# Binding a DksA/TraR zinc finger protein

How can a binder cover nonpolar side chains while satisfying the charged and polar groups around them? That is the problem posed by this zinc finger DksA/TraR C4-type domain-containing protein from Microbacteriaceae, whose largely helical site mixes methionine, valine and alanine with arginine and glutamine.

Target sequence: MTGIAERATTTTSLTARQLTALRVHLVSDRERTDGVITQLIGEMDAFVSARRDTSTDDEHDPEGPTLAFERSQSEAMLSQARQHLRDIDGALLRMDEGRYGRCTSCTGEIALGRLQARPQSPLCISCAGRLR

Starting minibinder, 80 residues: DEELMQIVFRGEIRAAAILAMFKGNRREAMRRLKKALERIFRQLLKAGEGKYSEEEIREMHILYFLDPIEDIENYEAENQ

Predicted structure:
Amino acid sequence: MTGIAERATTTTSLTARQLTALRVHLVSDRERTDGVITQLIGEMDAFVSARRDTSTDDEHDPEGPTLAFERSQSEAMLSQARQHLRDIDGALLRMDEGRYGRCTSCTGEIALGRLQARPQSPLCISCAGRLR
Amino acid sequence: DEELMQIVFRGEIRAAAILAMFKGNRREAMRRLKKALERIFRQLLKAGEGKYSEEEIREMHILYFLDPIEDIENYEAENQ
């Protein structure tokens, strides 16, 4: 039988109301993610400018490792924010195509609670844990 | 309140970054994550000063950060 019939025969399918709420959540998260990316880029530019404009003679050796760690963390955050944006856009596309709610790795349904907490997630919790 | 939500969202991205930076070292990742969550809580308190009580800020911190971590830990325990 068709996969549509399987989705229609249980209470595990997302309702239109649930999909609308999840879409609103995704759109809001997308806007916030864009804001974070802009902030991080500005902060990373400020780190570079501060380093060029300041004398290092006023700082002890611990300041150097602290600044390097903060820069590394900002770079990791930017990478995570960009990945988050891609996940959000992928989830919105899957909604538009009627495929939202299925794990892209194992094809199983993603638990509703997981989608409510992480609507951008393309993977069920088992596959997410297996991949790392 | 958009200011508080920006702090929450940025904090969630920072948590994900810490987990990625220390992949393969769960103990160190959790240690650094706990420190980051404490700092986020203080940021929320400061931004919410005069608008929200400490208890309201604590409930928000629990909802967005502590409960999701506890749920992951409980899931892993049940699947061992």

Nothing here is measured in a lab: structures and outcomes alike are computed predictions. Each variant is built on and compared with the template, the best design so far. All edits are to the binder.

## 1. Q6W and R10F

Q: Tell me if Q6W with R10F compromises predicted binding.

A: Yes, predicted binding suffers. Binder Arg10 hydrogen-bonds to target Gln39, pairs with Glu43 and rests on Met77; phenylalanine instead lies against Val36, Gln39 and Leu40. Binder Trp6 reaches target Gly35, where glutamine only skims the surface. Either edit could be responsible, and neither is kept.

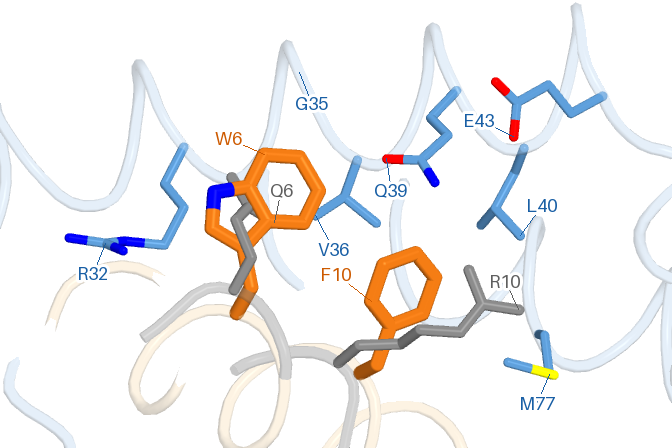
R10F and Q6W near target Gly35, Gln39 and Glu43, with old side chains gray, new ones orange and target residues blue. Each close-up shows one of several predicted models, with close polar atoms joined by dashes; the discussion ignores those that don't recur across predictions.

## 2. F9Y and R14V

Q: Do F9Y and R14V give better predicted affinity than the template has?

A: No, poorer predicted affinity. Binder Tyr9 gains a hydrogen bond to target Thr33 but loses phenylalanine's contacts with Asp29 and His84. Binder Val14 keeps target Met77 but gives up arginine's hydrogen bond and packing with Gln73. The two effects cannot be separated here.

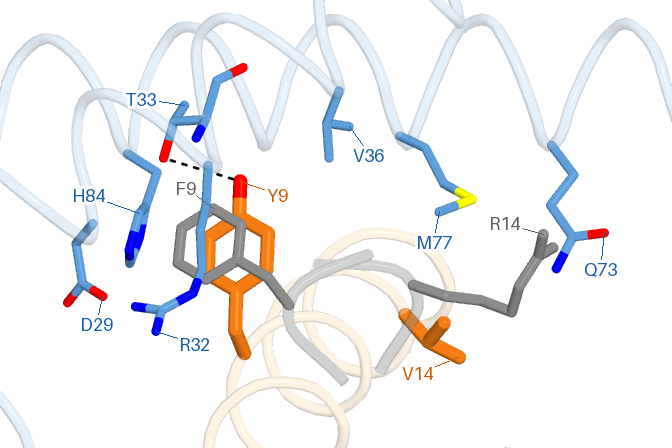
F9Y and R14V with target Thr33, Gln73, Met77 and His84.

## 3. A17I and A20R

Q: Predict the consequence of A17I and A20R for target engagement.

A: Probably far weaker engagement. Binder Ala17 nestles against target Ala76 and Met77, while binder Ala20 grazes target Gln80. The variant cannot be placed reliably, so crowding by the larger side chains is only an inference.

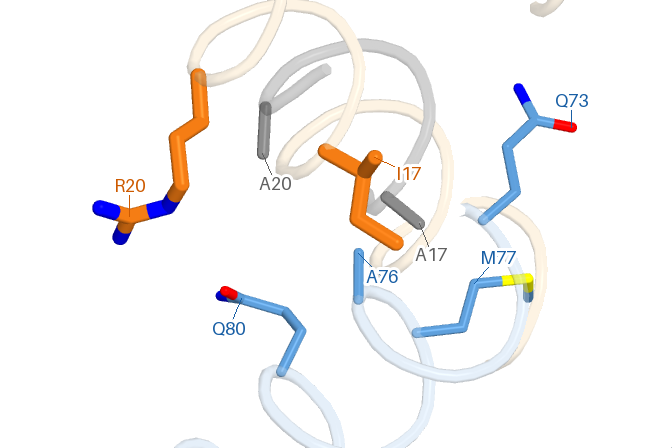
A17I and A20R with target Ala76, Met77 and Gln80.

## 4. I13K and A16F

Q: Claim: the variant with I13K and A16F binds about as well as the template. True or false?

A: False; it is predicted to bind far worse. Binder Ile13 fits against target Val36, Met77 and Ala81, and binder Ala16 against target Gln80. No dependable bound arrangement emerges for the variant. Charge in a nonpolar patch, added bulk, or both may be the cause.

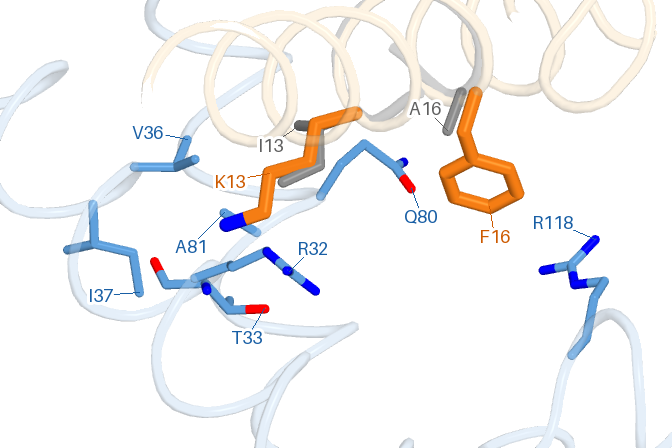
I13K and A16F laid onto the template's pose, near target Val36, Gln80 and Ala81.

## 5. R14L and L63K

Q: Tell me if R14L with L63K compromises predicted binding.

A: It doesn't; predicted binding strengthens, and both edits enter the template. Binder Leu14 drops arginine's hydrogen bond to target Gln73 but still lies against Gln73 and Met77. Binder position 63 makes no lasting contact before or after, so the likelier explanation is that a nonpolar side chain suits the methionine.

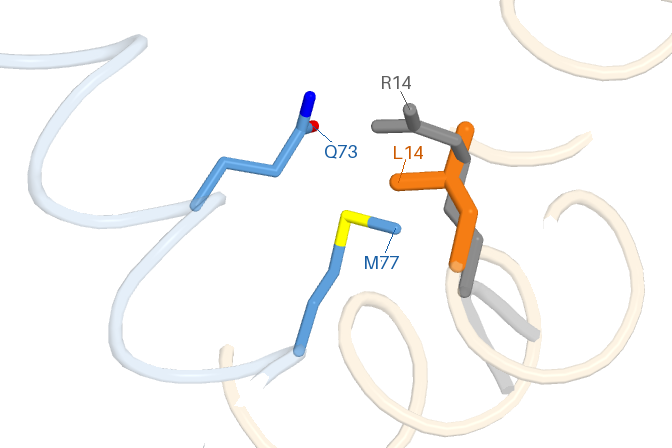
R14L with target Gln73 and Met77.

## 6. R10Y and Y75F

Q: Do R10Y and Y75F improve on the template's modelled affinity?

A: No, modelled affinity is about equal, and the template stays. Binder Tyr10 covers target Val36, Gln39 and Met77, giving up arginine's polar bonds. Binder Phe75 loses tyrosine's hydrogen bond to the target Gly129 backbone, while binder Phe22 gains target Phe69. New packing may offset the lost bonds.

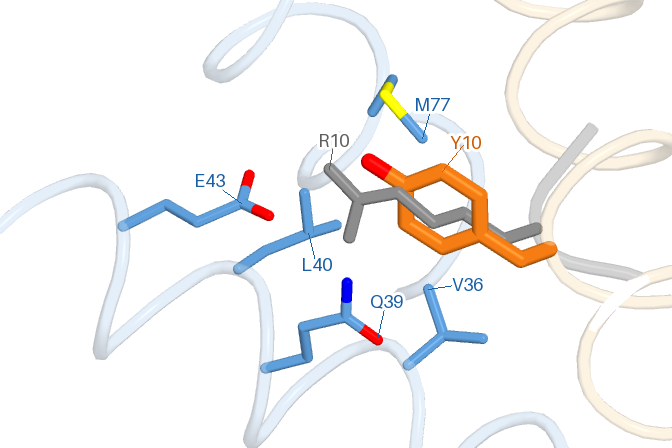
R10Y with target Val36, Gln39, Glu43 and Met77.

## 7. R10E and N79R

Q: Predict what R10E and N79R do to target engagement.

A: Probably much weaker engagement. Binder Glu10 scarcely reaches the target, and two other contacts vanish: binder Glu2 with target Arg32, and binder Ile13 with target Val36. Binder position 79 stays off the interface. Repulsion from target Glu43, arginine's former partner, is a plausible cause.

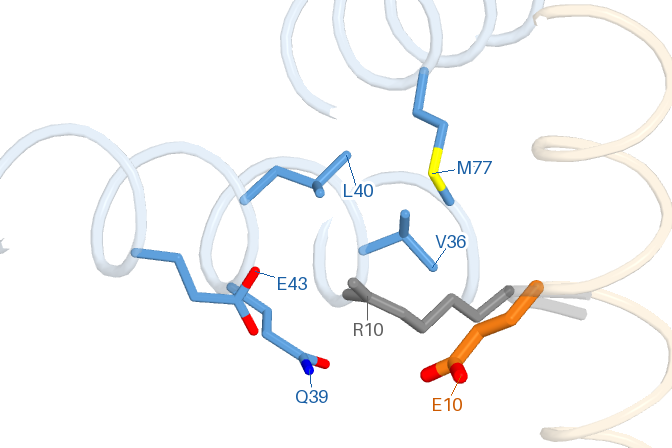
R10E with target Gln39, Glu43 and Met77.

## 8. E12H and P68E

Q: Claim: the variant with E12H and P68E and the template bind about equally. True or false?

A: False; the variant is predicted to bind better and becomes the template. Neither old residue holds the target steadily, whereas binder His12 leans on target Arg118 and binder Glu68 forms a salt bridge with it. Binder Ile13 trades target Val36 for Gln80 and His84, and binder Tyr64 meets target Ala117. Engaging Arg118 may explain the gain, through either edit or both.

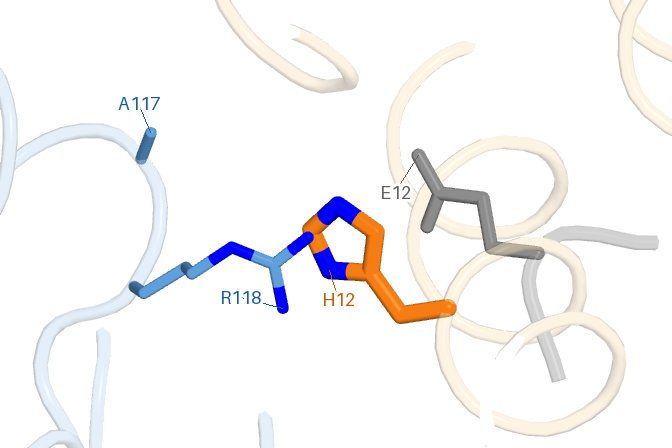
E12H with target Ala117 and Arg118.

## 9. E2D and A16D

Q: Tell me if E2D with A16D compromises computed binding.

A: No, computed binding is about the same, and the template stands. The shorter binder Asp2 loses the salt bridge to target Arg32. Binder Asp16 exchanges alanine's contact with target Gln80 for a bridge to Arg118, which binder His12 releases. Gains and losses may cancel.

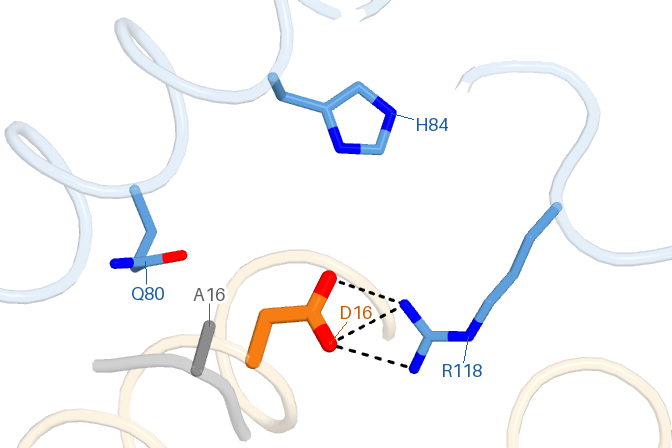
A16D with target Gln80, His84 and Arg118.

## 10. F9Y and L14I

Q: Do F9Y and L14I give better expected affinity than the template has?

A: No, about equal expected affinity, so neither is kept. Binder Tyr9 retains phenylalanine's contacts and adds a hydrogen bond to target Thr33; binder Ile14 keeps target Met77 but loses Gln73. Tyrosine's acceptance here suggests, without proving, that valine is the liability in variant 2.

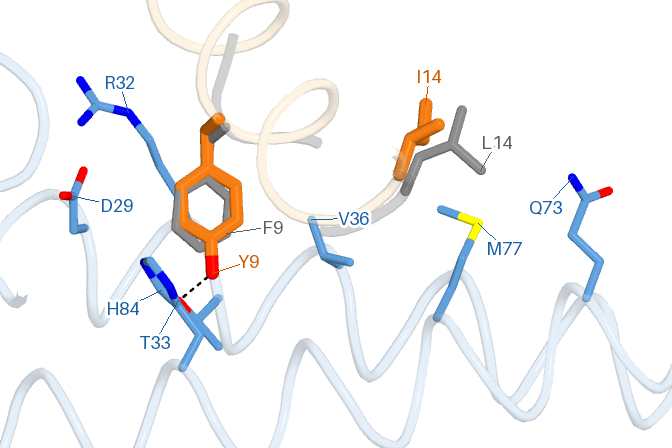
F9Y and L14I with target Thr33, Gln73 and Met77.

## 11. F9T and R10K

Q: Predict the consequence of F9T and R10K for target engagement.

A: Probably stronger engagement, and both edits join the template. Binder Thr9 replaces broad aromatic packing with hydrogen bonds to target Asp29 and Arg32. Binder Lys10 keeps the bond to target Gln39 and gains Val36, but lacks arginine's Glu43 bridge and Met77 contact. Binder Ile13 also regains target Val36. A small hydroxyl side chain may suit this charged edge, though neither edit is tested alone.

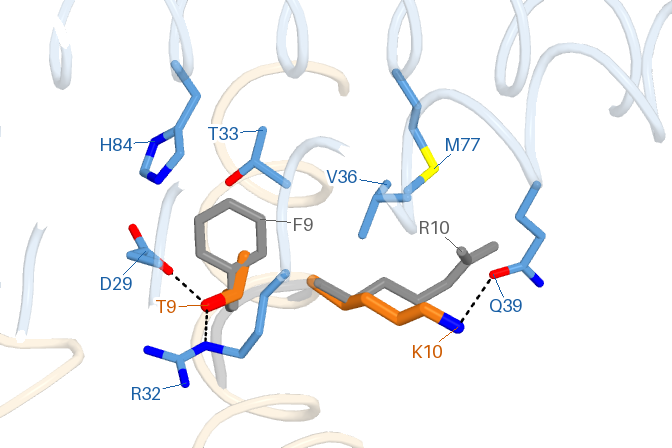
F9T and R10K with target Asp29, Arg32, Val36 and Gln39.

## 12. E2I and H12E

Q: Claim: E2I with H12E leaves binding about equal to the template's. True or false?

A: False; modelled binding is far worse. Binder Ile2 abandons the bridge to target Arg32, while binder Glu12 bridges to target Arg118 and hydrogen-bonds to Gln120. Elsewhere, binder Thr9, Ile13 and Tyr64 lose target Asp29, His84 and Ala117 respectively. Since variant 9 tolerates losing the Arg32 bridge, Glu12 may be unsettling its neighbours despite its new bonds, although Ile2 could contribute.

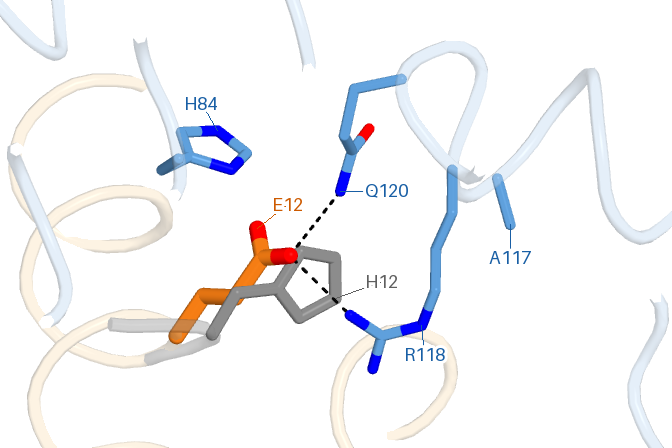
H12E with target His84, Arg118 and Gln120.

## 13. E2Y and F22H

Q: Tell me if E2Y with F22H compromises predicted binding.

A: No, predicted binding is essentially unchanged, as is the template. Binder Tyr2 merely brushes target Arg32, and binder His22 loses phenylalanine's contact with target Phe69. Both original interactions seem dispensable.

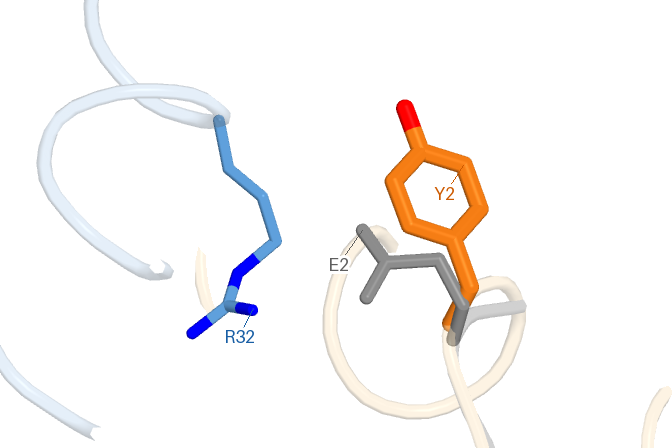
E2Y with target Arg32.

## 14. A16D and E70A

Q: Do A16D and E70A improve on the template's computed affinity?

A: No, computed affinity is poorer. Binder Asp16 keeps target Gln80 and bridges to Arg118, which binder His12 again releases. Binder Ala70 loses glutamate's packing against target Ile125, and binder Ile13 and Met21 lose target His84 and Phe69 respectively. Asp16 is tolerated in variant 9, so suspicion falls on shortening position 70, though the templates differ.

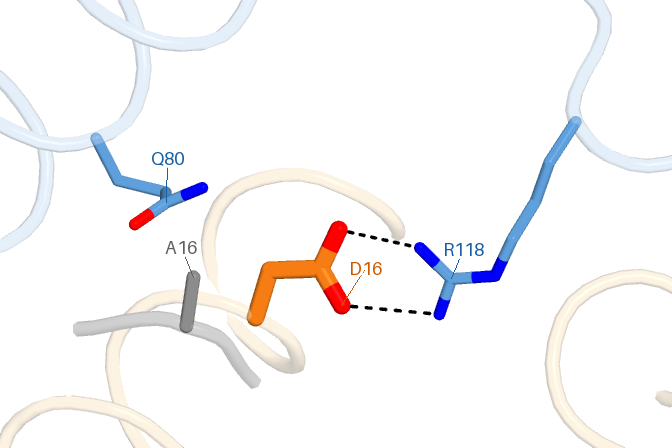
A16D with target Gln80 and Arg118.

## 15. F22W and D67S

Q: Predict what F22W and D67S do to target engagement.

A: Probably no real change, so the template stays. Binder Asp67 forms salt bridges with target Arg114, Arg118 and Arg132, whereas serine offers only a hydrogen bond to Arg114. Binder positions 22 and 32 both lose target Phe69. The contacts do not explain why these losses cost so little.

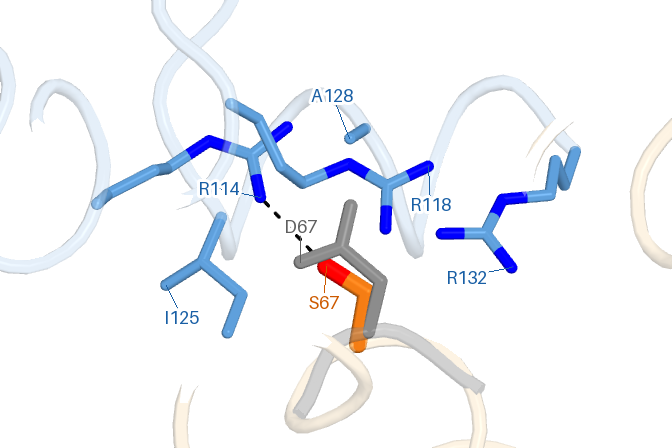
D67S with target Arg114, Arg118 and Arg132.

## 16. M5D and E70M

Q: Claim: the variant with M5D and E70M binds about as well as the template. True or false?

A: True, as modelled, and neither edit is kept. Binder Asp5 preserves methionine's contact with target Arg32 and adds a salt bridge. Binder Met70 rests on target Ile125 as glutamate does, suggesting that reach matters more than charge there.

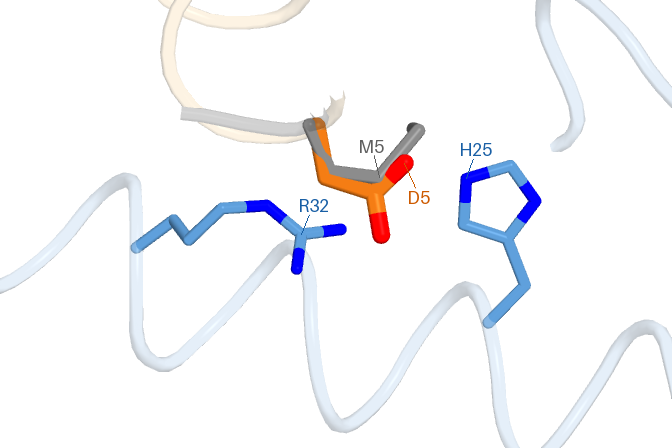
M5D with target His25 and Arg32.

## 17. H12Q and R32Q

Q: Do H12Q and R32Q give better predicted affinity than the template has?

A: No, about equal predicted affinity, and the template stands. Binder Gln12 lies against target Arg118 as histidine does, adding a hydrogen bond to the Ala117 backbone. Binder Gln32 loses arginine's contact with target Phe69. Position 12 appears to accept either polar side chain.

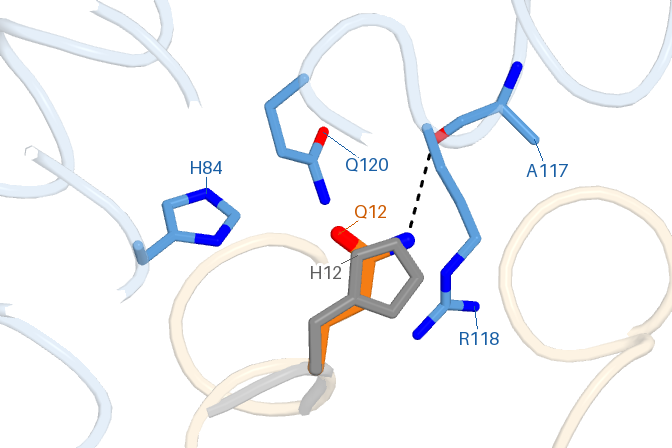
H12Q with target Ala117 and Arg118.

## What the target wants

The best design is variant 11, carrying F9T, R10K, E12H, R14L, L63K and P68E. It is predicted to bind far better than the start.

Final sequence: DEELMQIVTKGHILAAAILAMFKGNRREAMRRLKKALERIFRQLLKAGEGKYSEEEIREMHIKYFLDEIEDIENYEAENQ

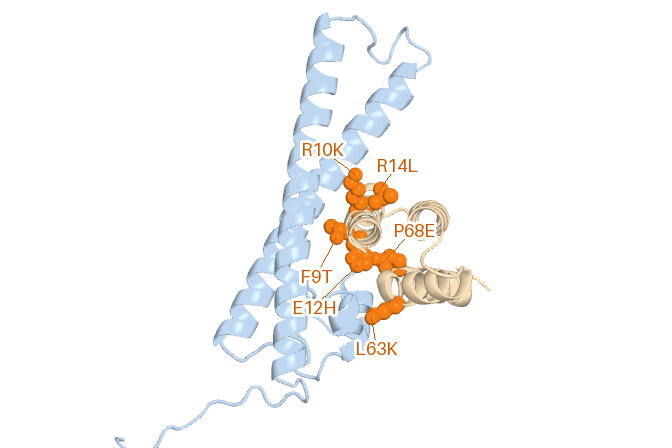
The final complex, with the target pale blue, the binder pale orange and side chains that differ from the start as orange spheres.

Because edits come in pairs, preferences at single positions are inferences. The predictions favor a nonpolar centre on the binder's first helix: Ile13, Leu14 and Ala17 around target Met77, with binder Ala16 on target Gln80 and binder Met21 reaching target Phe69. Beside it they favor binder Thr9 and Lys10, which hydrogen-bond to target Asp29, Arg32 and Gln39, and histidine or glutamine at binder position 12 against target Arg118.

On the binder's third helix, Asp67, Glu68 and Asp71 face the target's arginines, although serine is tolerated at 67. Binder position 70 seems to need enough length to reach target Ile125.

The predictions disfavor the variants with glutamate at binder position 10 or 12, lysine at 13, or bulky replacements for the alanines at 16, 17 and 20. They give no dependable reward for an extra salt bridge, especially when neighbouring packing is lost.